The binder in this study, a nanobody, covered a patch of loops on a DUF1287 domain-containing protein from Campylobacter, a surface that mixes acidic, polar and aromatic side chains. All structures and binding outcomes described here were computed, not measured.

Target sequence: MKKAYKNIDNRLVFNIATYVQCTEFDVSDDTFLPGDIVTWMLPRNLPHIGVISDKFEGQTPLVIHNIGSGVQEENILYNYKITGHFRLK

Starting nanobody: QVQLVETGGGLVQAGGSLRLSCAASGSTSSLNLMGWFRQAPGKEREFVATIRTIGGNTYYADSVKGRFTISRDNGKNMVYLQMHSLKPEDTAIYYCAAGIGYRARLEESYDYWGQGTQVTVSS

Folding the sequences together gives this model.
């Protein structure tokens, strides 16, 4: 019996939880600490990953992430659907 | 300038269901959160559920998880609270709320409030 093809996001979240010694948080948890890993779904179903900075813009922590042109530190935490949230042990 | 109008409240037996609706109008494009709070007689107003306008992440109070579902329509002007397995302790005035803040569970994140709709759950 063949299993259905799984979304790339499910693979990314599974790999982080499996290979990085970390705690996985419910995506409804809105407490983010510096160093937390967050995953998103960008438009067109593109998975994305970033790390919570110790810097803020207003009440929102900035995110350190790679956008193809280089590493950026930006206010994007709530700009896309959050699909995962992890903290290293 | 945002106006919020709730509908769908009423009297229902324990174990029953209700669906609350909230129509938003005005300058809604800057809103980050749309959701529901409730206030029972003699108690402080408490968070129930909210949805992010970008990405659609949802947040629930522990007391309603698994029983209530928040959703938003494709036009993004309507927010719904589908309530199942209602209990007498769910009896309250339910307020639609919306805001430009980002802390989903904090009243301070919500800048606009409806006048509320009564939900009464009889045993």
């Amino acid at each position: 019996m063949k299993k259905a093809y799984k979304n790339i996001d499910n693979r990314l979240v599974f790999n982080i939880a499996t290979y990085v010694q970390c705690t996985e948080f419910d995506v409804s948890d809105d407490t983010f600490l510096p160093g937390d890993i967050v995953t998103w779904m960008l438009p067109r179903n593109l998975p994305h990953i970033g790390v919570i900075s110790d810097k803020f813009e207003g009440q929102t922590p900035l995110v350190i992430h790679n956008i193809g042109s280089g590493v950026q530190e930006e206010n994007i935490l709530y700009n896309y659907k959050i699909t995962g949230h992890f903290r290293l042990k | 300038q945002v106006q919020l109008v709730e509908t769908g409240g009423g009297l229902v037996q324990a174990g029953g269901s209700l669906r609350l609706s909230c129509a938003a109008s005005g300058s809604t494009s800057s809103l980050n959160l749309m959701g529901w709070f409730r206030q029972a007689p003699g108690k402080e107003r408490e968070f129930v559920a909210t949805i992010r306008t970008i990405g659609g992440n949802t947040y629930y109070a522990d007391s309603v998880k698994g029983r209530f579902t928040i959703s938003r329509d494709n036009g993004k002007n309507m927010v719904y609270l589908q309530m199942h397995s209602l209990k007498p302790e769910d009896t309250a005035i339910y307020y639609c709320a919306a805001g430009i803040g980002y802390r989903a569970r904090l009243e301070e994140s919500y800048d606009y409030w409806g006048q509320g709709t009564q939900v009464t759950v009889s045993s």

Residues are numbered sequentially along each chain, without an antibody numbering scheme. At the start, the binder's CDR2 loop set R52 against target Y78, I54 against N79, N57 against I82 and Y59 against S28. In CDR3, Y102 also touched target Y78, while A104 and R105 hydrogen-bonded to D30 and S28. Each trial altered the best design so far, called the working design.

## Trial 1: Positions 52, 54 and 59

R52→S/I54→T/Y59→F appeared to boost predicted binding. In CDR2, the small S52 still touched target Y78, T54 traded contact with N79 for a hydrogen bond to the Y78 backbone, and F59 reached D30 and Y78 as well as S28. Binder L33 also met Y78 as Y102 lost that side-chain contact, and N32 and N57 gained hydrogen bonds to target T60 and the Y80 backbone. Removing the long arginine may have let the binder close around Y78, though no change was tested alone. All three were kept.

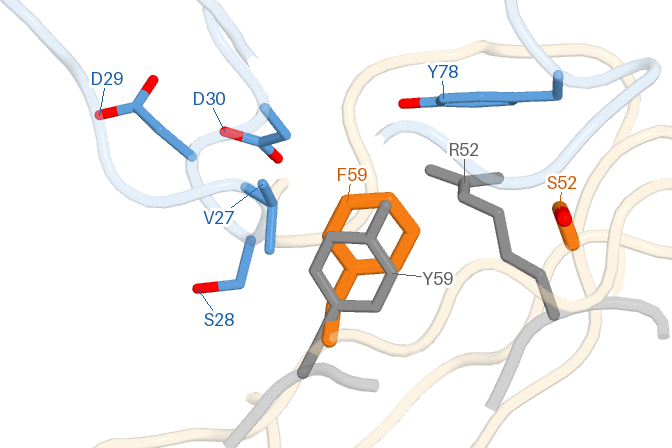
Y59→F and R52→S near target S28, D30 and Y78, with old side chains in gray, new ones in orange and target residues in blue. Each close-up shows one of several predicted models, with close polar atoms joined by dashes; some don't hold up in repeat predictions, and the text doesn't count them.

## Trial 2: Positions 54 and 56

With T54→Q/G56→E in place, the binder was predicted to outbind the working design. Q54 gave up the bond to the target's Y78 backbone and lay against N79, while E56, like the glycine before it, only grazed K81. An acid near that lysine could be favorable, but the contacts did not clearly explain the gain. Both changes were carried forward.

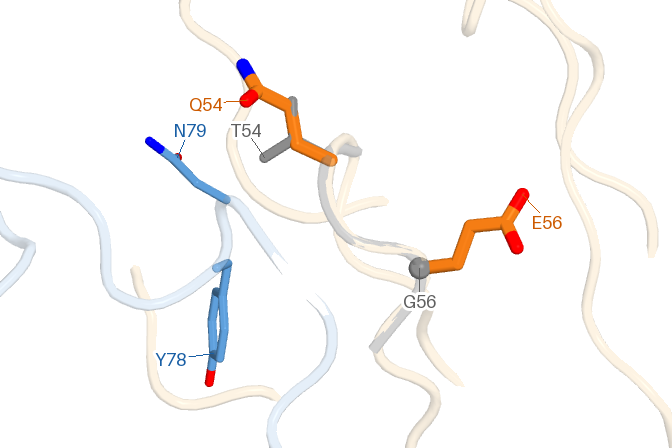
T54→Q and G56→E beside target Y78 and N79.

## Trial 3: Positions 52, 55 and 57

For the S52→R/G55→S/N57→R variant, modelled binding strength shrank sharply, and the binder could not be placed reliably. S52 had touched target Y78, G55 had skirted Y78 through K81, and N57 had hydrogen-bonded to the backbone of Y80 and I82. Two long, positive side chains may have crowded this region near K81. The variant was discarded.

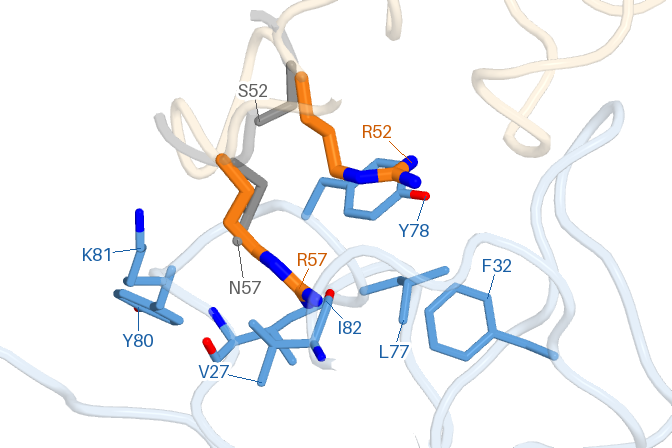
N57→R and S52→R overlaid on the earlier pose, near target Y78, Y80, K81 and I82.

## Trial 4: Position 102

Incorporating Y102→W was expected to reduce affinity greatly. The CDR3 tyrosine had nestled among target F32, T60, P61 and L77, with its backbone bonded to Y78. Tryptophan kept most of this and added T31 and Q59, but lost L77, while binder I100 and R103 lost close contact with target Q59 and D30. The larger ring probably displaced its own loop, so Y102 stayed.

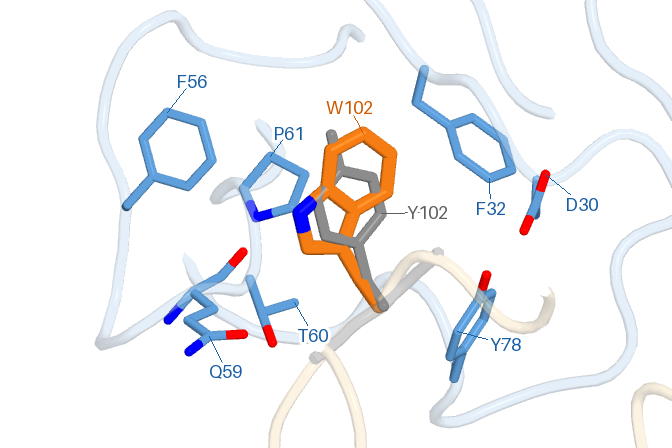
Y102→W among target F32, Q59, T60, P61 and Y78.

## Trial 5: Position 32

The computed outcome of N32→M was no real change in binding. In this comparison the CDR1 asparagine only brushed target T60 and Y78. Methionine rested against both, but binder I100 lost contact with Q59, perhaps offsetting the benefit. The change was not adopted.

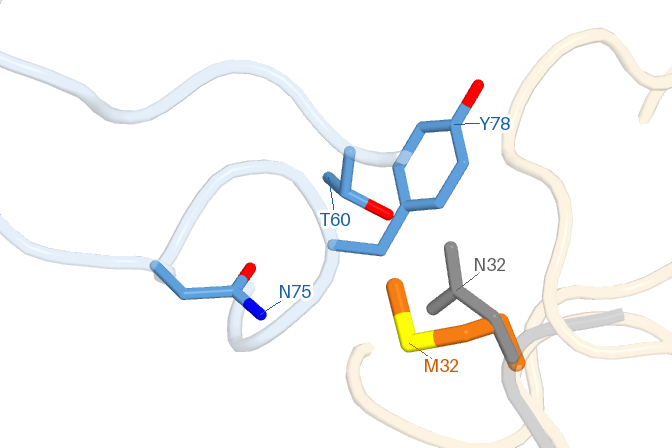
N32→M near target T60 and Y78.

## Trial 6: Positions 55, 100 and 103

Predicted binding after G55→Q/I100→H/R103→Y was far weaker, with no dependable model of the complex. G55 had sat at the edge of the interface, and I100 against target Q59. R103 had formed a salt bridge with target D30 and hydrogen bonds to T31 and the D30 backbone. Tyrosine cannot replace that charge pairing, a plausible but unproven cause. None of the changes was kept.

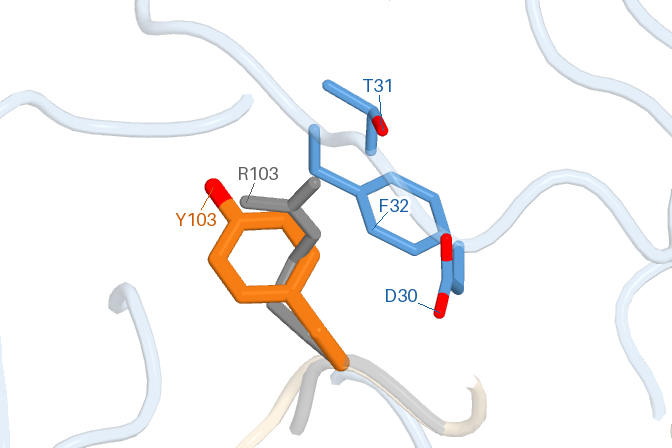
R103→Y overlaid on the earlier pose, beside target D30, T31 and F32.

## Trial 7: Position 105

R105→Y appeared to strengthen modelled binding. Like the arginine, this CDR3 tyrosine hydrogen-bonded to the target's S28 backbone, lay against D30 and bonded to it through its own backbone. Binder F59 lost its D30 contact. These contacts did not explain the gain, though a stiffer side chain may cost less to immobilize. Y105 joined the working design.

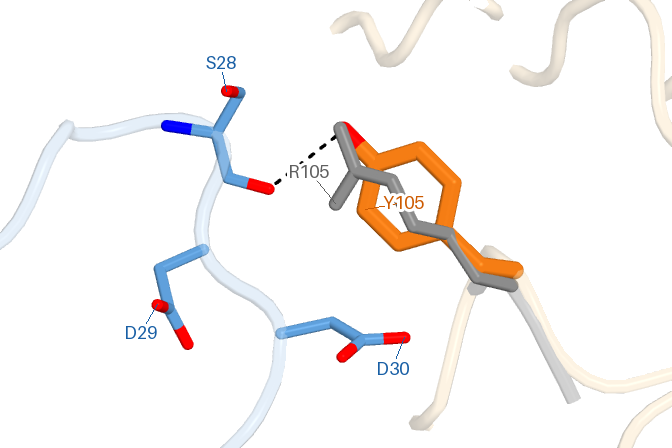
R105→Y beside target S28, D29 and D30.

## Trial 8: Positions 57, 103 and 105

With N57→P/R103→G/Y105→N in place, the binder was predicted to fall far short of the working design. It adopted a different pose, with P57 against target V13, G103 bonded to Y19 and N105 just reaching Y19. The old side chains had held the target's Y80 and I82 backbone and its S28 to T31 loop, so stripping both anchors probably released the site. The variant was dropped.

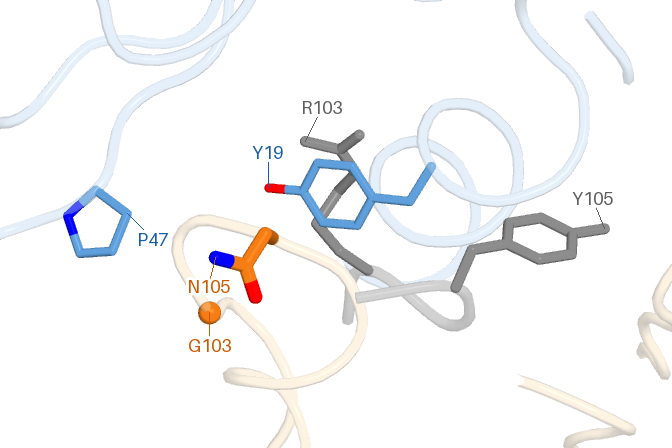
R103→G and Y105→N near target Y19 and P47, with the old binder overlaid on the new pose.

## Trial 9: Positions 59 and 101

For the F59→Y/G101→E variant, computed binding strength dropped steeply, leaving no credible placement. F59 had touched target S28 and Y78, while G101 had lain just off Q59 and T60. The starting design had accommodated Y59, so suspicion fell more on glutamate, which adds bulk and charge and restricts the CDR3 backbone. Neither change was retained.

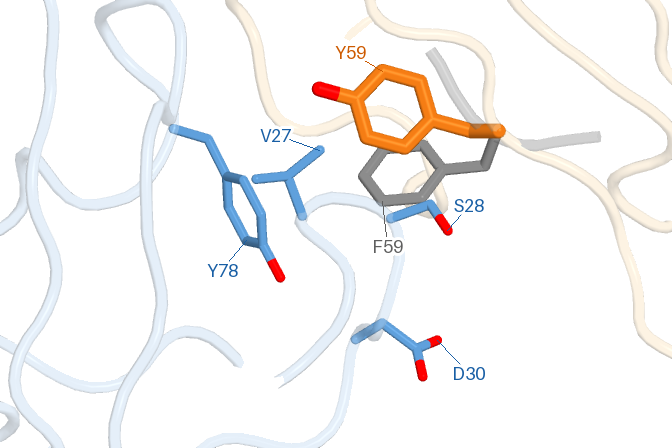
F59→Y near target S28, D30 and Y78.

## Trial 10: Positions 102, 104 and 105

Incorporating Y102→M/A104→R/Y105→K was expected to cut affinity severely, and no trustworthy complex emerged. It removed the ring seated among target F32, P61 and L77, enlarged the alanine whose backbone bonded to D30, and replaced the tyrosine bonded to S28. Extra positive charge near D30 apparently could not compensate. The working design stood.

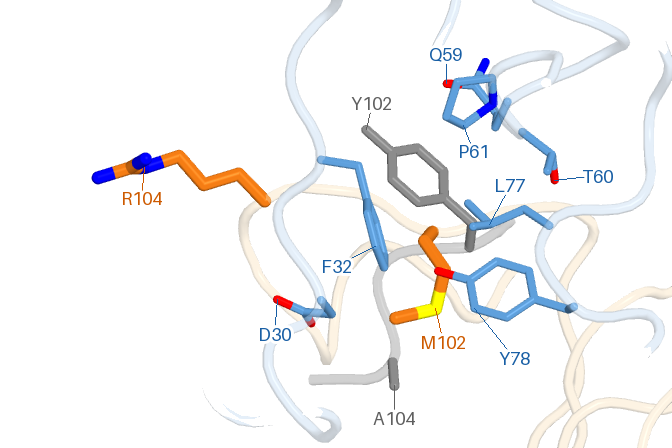
Y102→M and A104→R near target D30, F32, P61 and Y78.

## Trial 11: Positions 32, 54 and 100

The predicted outcome of N32→I/Q54→T/I100→P was a gain in binding. I32 exchanged a hydrogen bond to target T60 for contact with Y78, T54 left N79 and regained its bond to the Y78 backbone, and P100 preserved contact with Q59. Binder E56 settled against N79 and Y80, and N57 against Y78, while Y102 lost touch with Q59 and L77. Fuller enclosure of Y78 may explain the benefit. All three were carried forward.

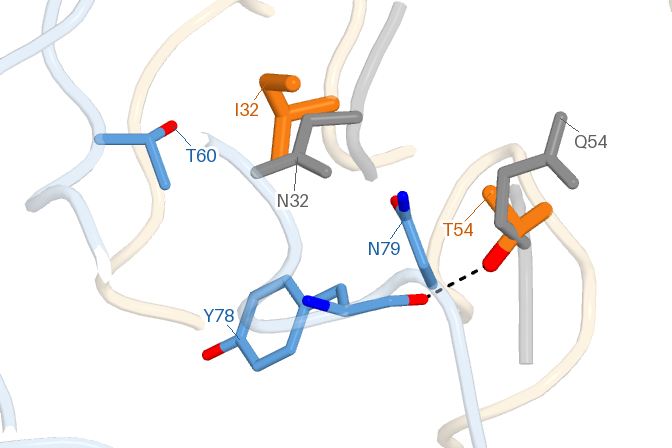
Q54→T and N32→I near target T60, Y78 and N79.

## Trial 12: Positions 54, 57 and 103

Modelled binding after T54→H/N57→V/R103→T was much weaker, and the binder's position became uncertain. The old side chains had supplied hydrogen bonds to the target backbone at Y78, Y80 and I82, and the salt bridge to D30. Their separate costs were unknown, but as in trials 6 and 8, a large loss accompanied removal of R103. The changes were discarded.

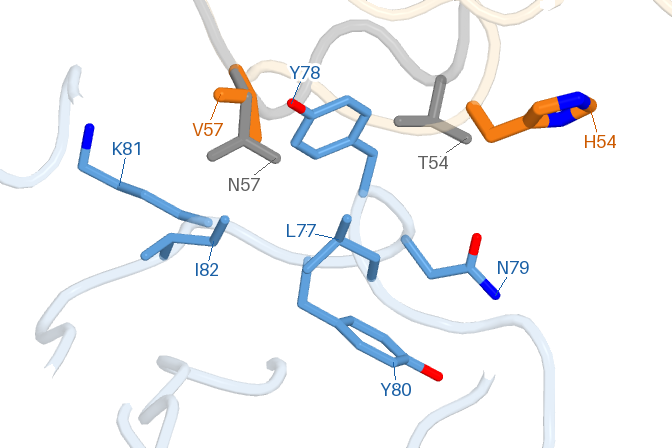
N57→V and T54→H overlaid on the earlier pose, beside target L77 through I82.

## Trial 13: Position 56

E56→K appeared to compromise predicted binding severely, with no convincing bound arrangement. Glutamate had rested against target N79 and Y80, next to K81. This lone change reversed the charge, making repulsion from K81 a reasonable inference, although no salt bridge had been seen there. E56 remained.

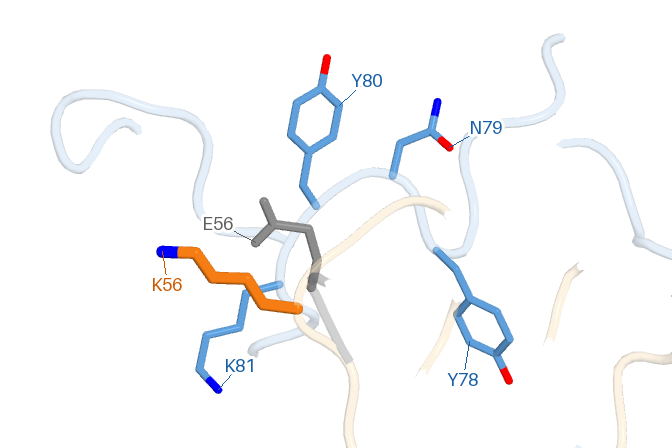
E56→K overlaid on the earlier pose, near target N79, Y80 and K81.

## Trial 14: Positions 56, 59 and 100

With E56→G/F59→Y/P100→A in place, the binder was expected to underperform the working design badly, and it could not be positioned with confidence. Glycine removed the side chain touching target N79 and Y80, tyrosine added a hydroxyl near S28 and Y78, and alanine loosened the backbone beside Q59. Since G56 and Y59 both occurred in the starting design, small costs may have accumulated. Nothing was kept.

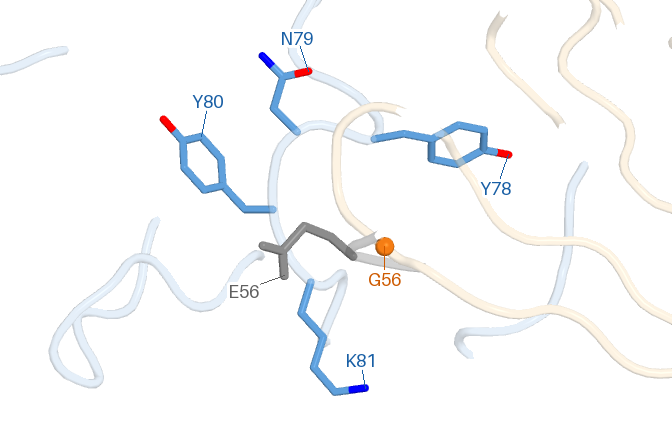
E56→G overlaid on the earlier pose, beside target Y78 through K81.

## Trial 15: Positions 56, 57 and 100

For the E56→Y/N57→M/P100→N variant, predicted binding strength held about level. Y56 added target K81 to its contacts with N79 and Y80. M57 lost the bonds to the target backbone but lay along Y78, K81 and I82. N100 hydrogen-bonded to Q59 where proline had simply touched it, and binder Y102 regained L77. New contacts may have balanced the lost bonds, and the working design was unchanged.

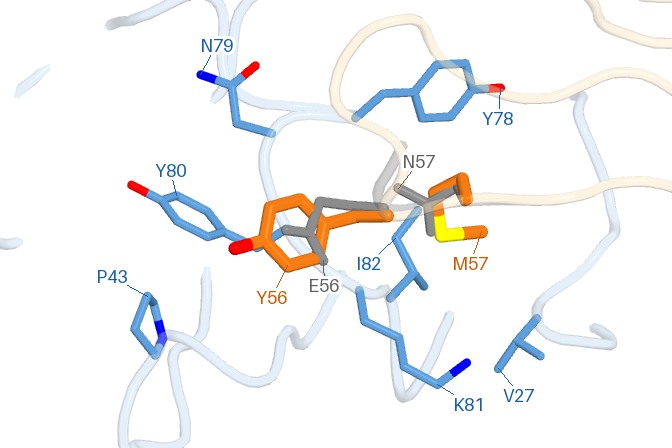
N57→M and E56→Y along target Y78 through I82.

## Trial 16: Positions 33, 101 and 105

Incorporating L33→N/G101→L/Y105→S was predicted to lower affinity greatly, and no reliable complex was found. Asparagine replaced a hydrophobic CDR1 contact with target Y78, leucine added bulk near Q59, and serine was probably too short to reach the S28 backbone. Any of these could have contributed, and the variant was set aside.

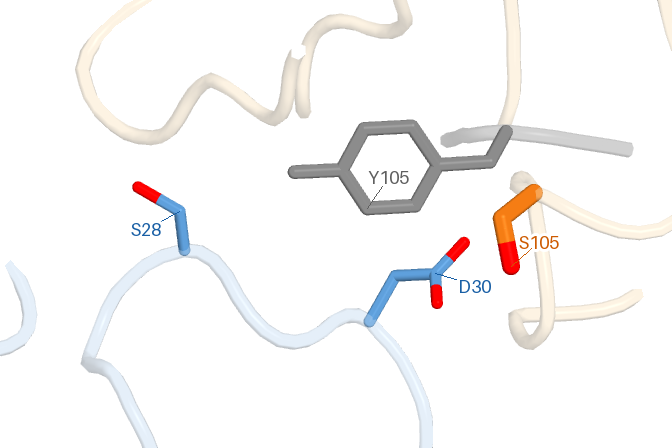
Y105→S beside target S28 and D30.

## What the predictions favor

The best design came from trial 11 and was predicted to bind far better than the start, with a confidently modelled interface. It carried N32→I/R52→S/I54→T/G56→E/Y59→F/I100→P/R105→Y.

Final nanobody: QVQLVETGGGLVQAGGSLRLSCAASGSTSSLILMGWFRQAPGKEREFVATISTTGENTFYADSVKGRFTISRDNGKNMVYLQMHSLKPEDTAIYYCAAGPGYRAYLEESYDYWGQGTQVTVSS

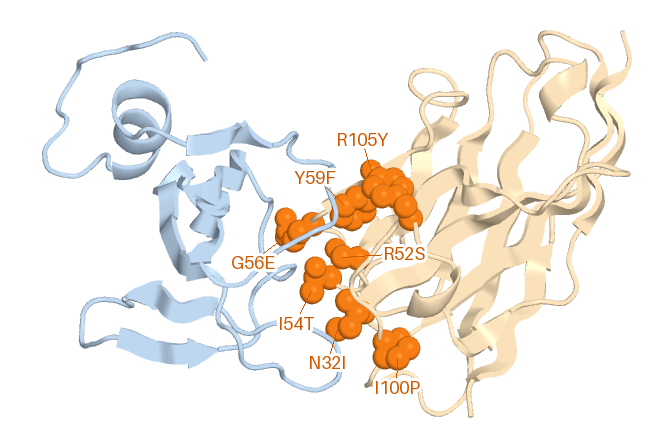
The final complex, with the target in pale blue, the binder in pale orange and side chains that differ from the start as orange spheres.

The predictions favor surrounding target Y78 with hydrophobic binder side chains at 32, 33 and 59 and small polar ones at 52 and 54, though these preferences came mostly from grouped changes. Along target N79 to I82, they favor binder E56 with N57 bonding to the backbone. Y56 with M57 did about as well alongside N100, so neither the acid nor those bonds seemed indispensable.

In CDR3, the predictions favor tyrosine at 102 against target F32, T60 and P61, arginine at 103 to pair with D30, A104 bonding to D30 through its backbone, and tyrosine at 105 reaching S28. Position 100 accepted several side chains beside target Q59.

The clearest things to avoid are lysine at binder position 56 and tryptophan at 102, each predicted to be very costly alone. Replacing R103, G55 or G101 also looks risky, although each was changed only in combinations, all of which fared poorly.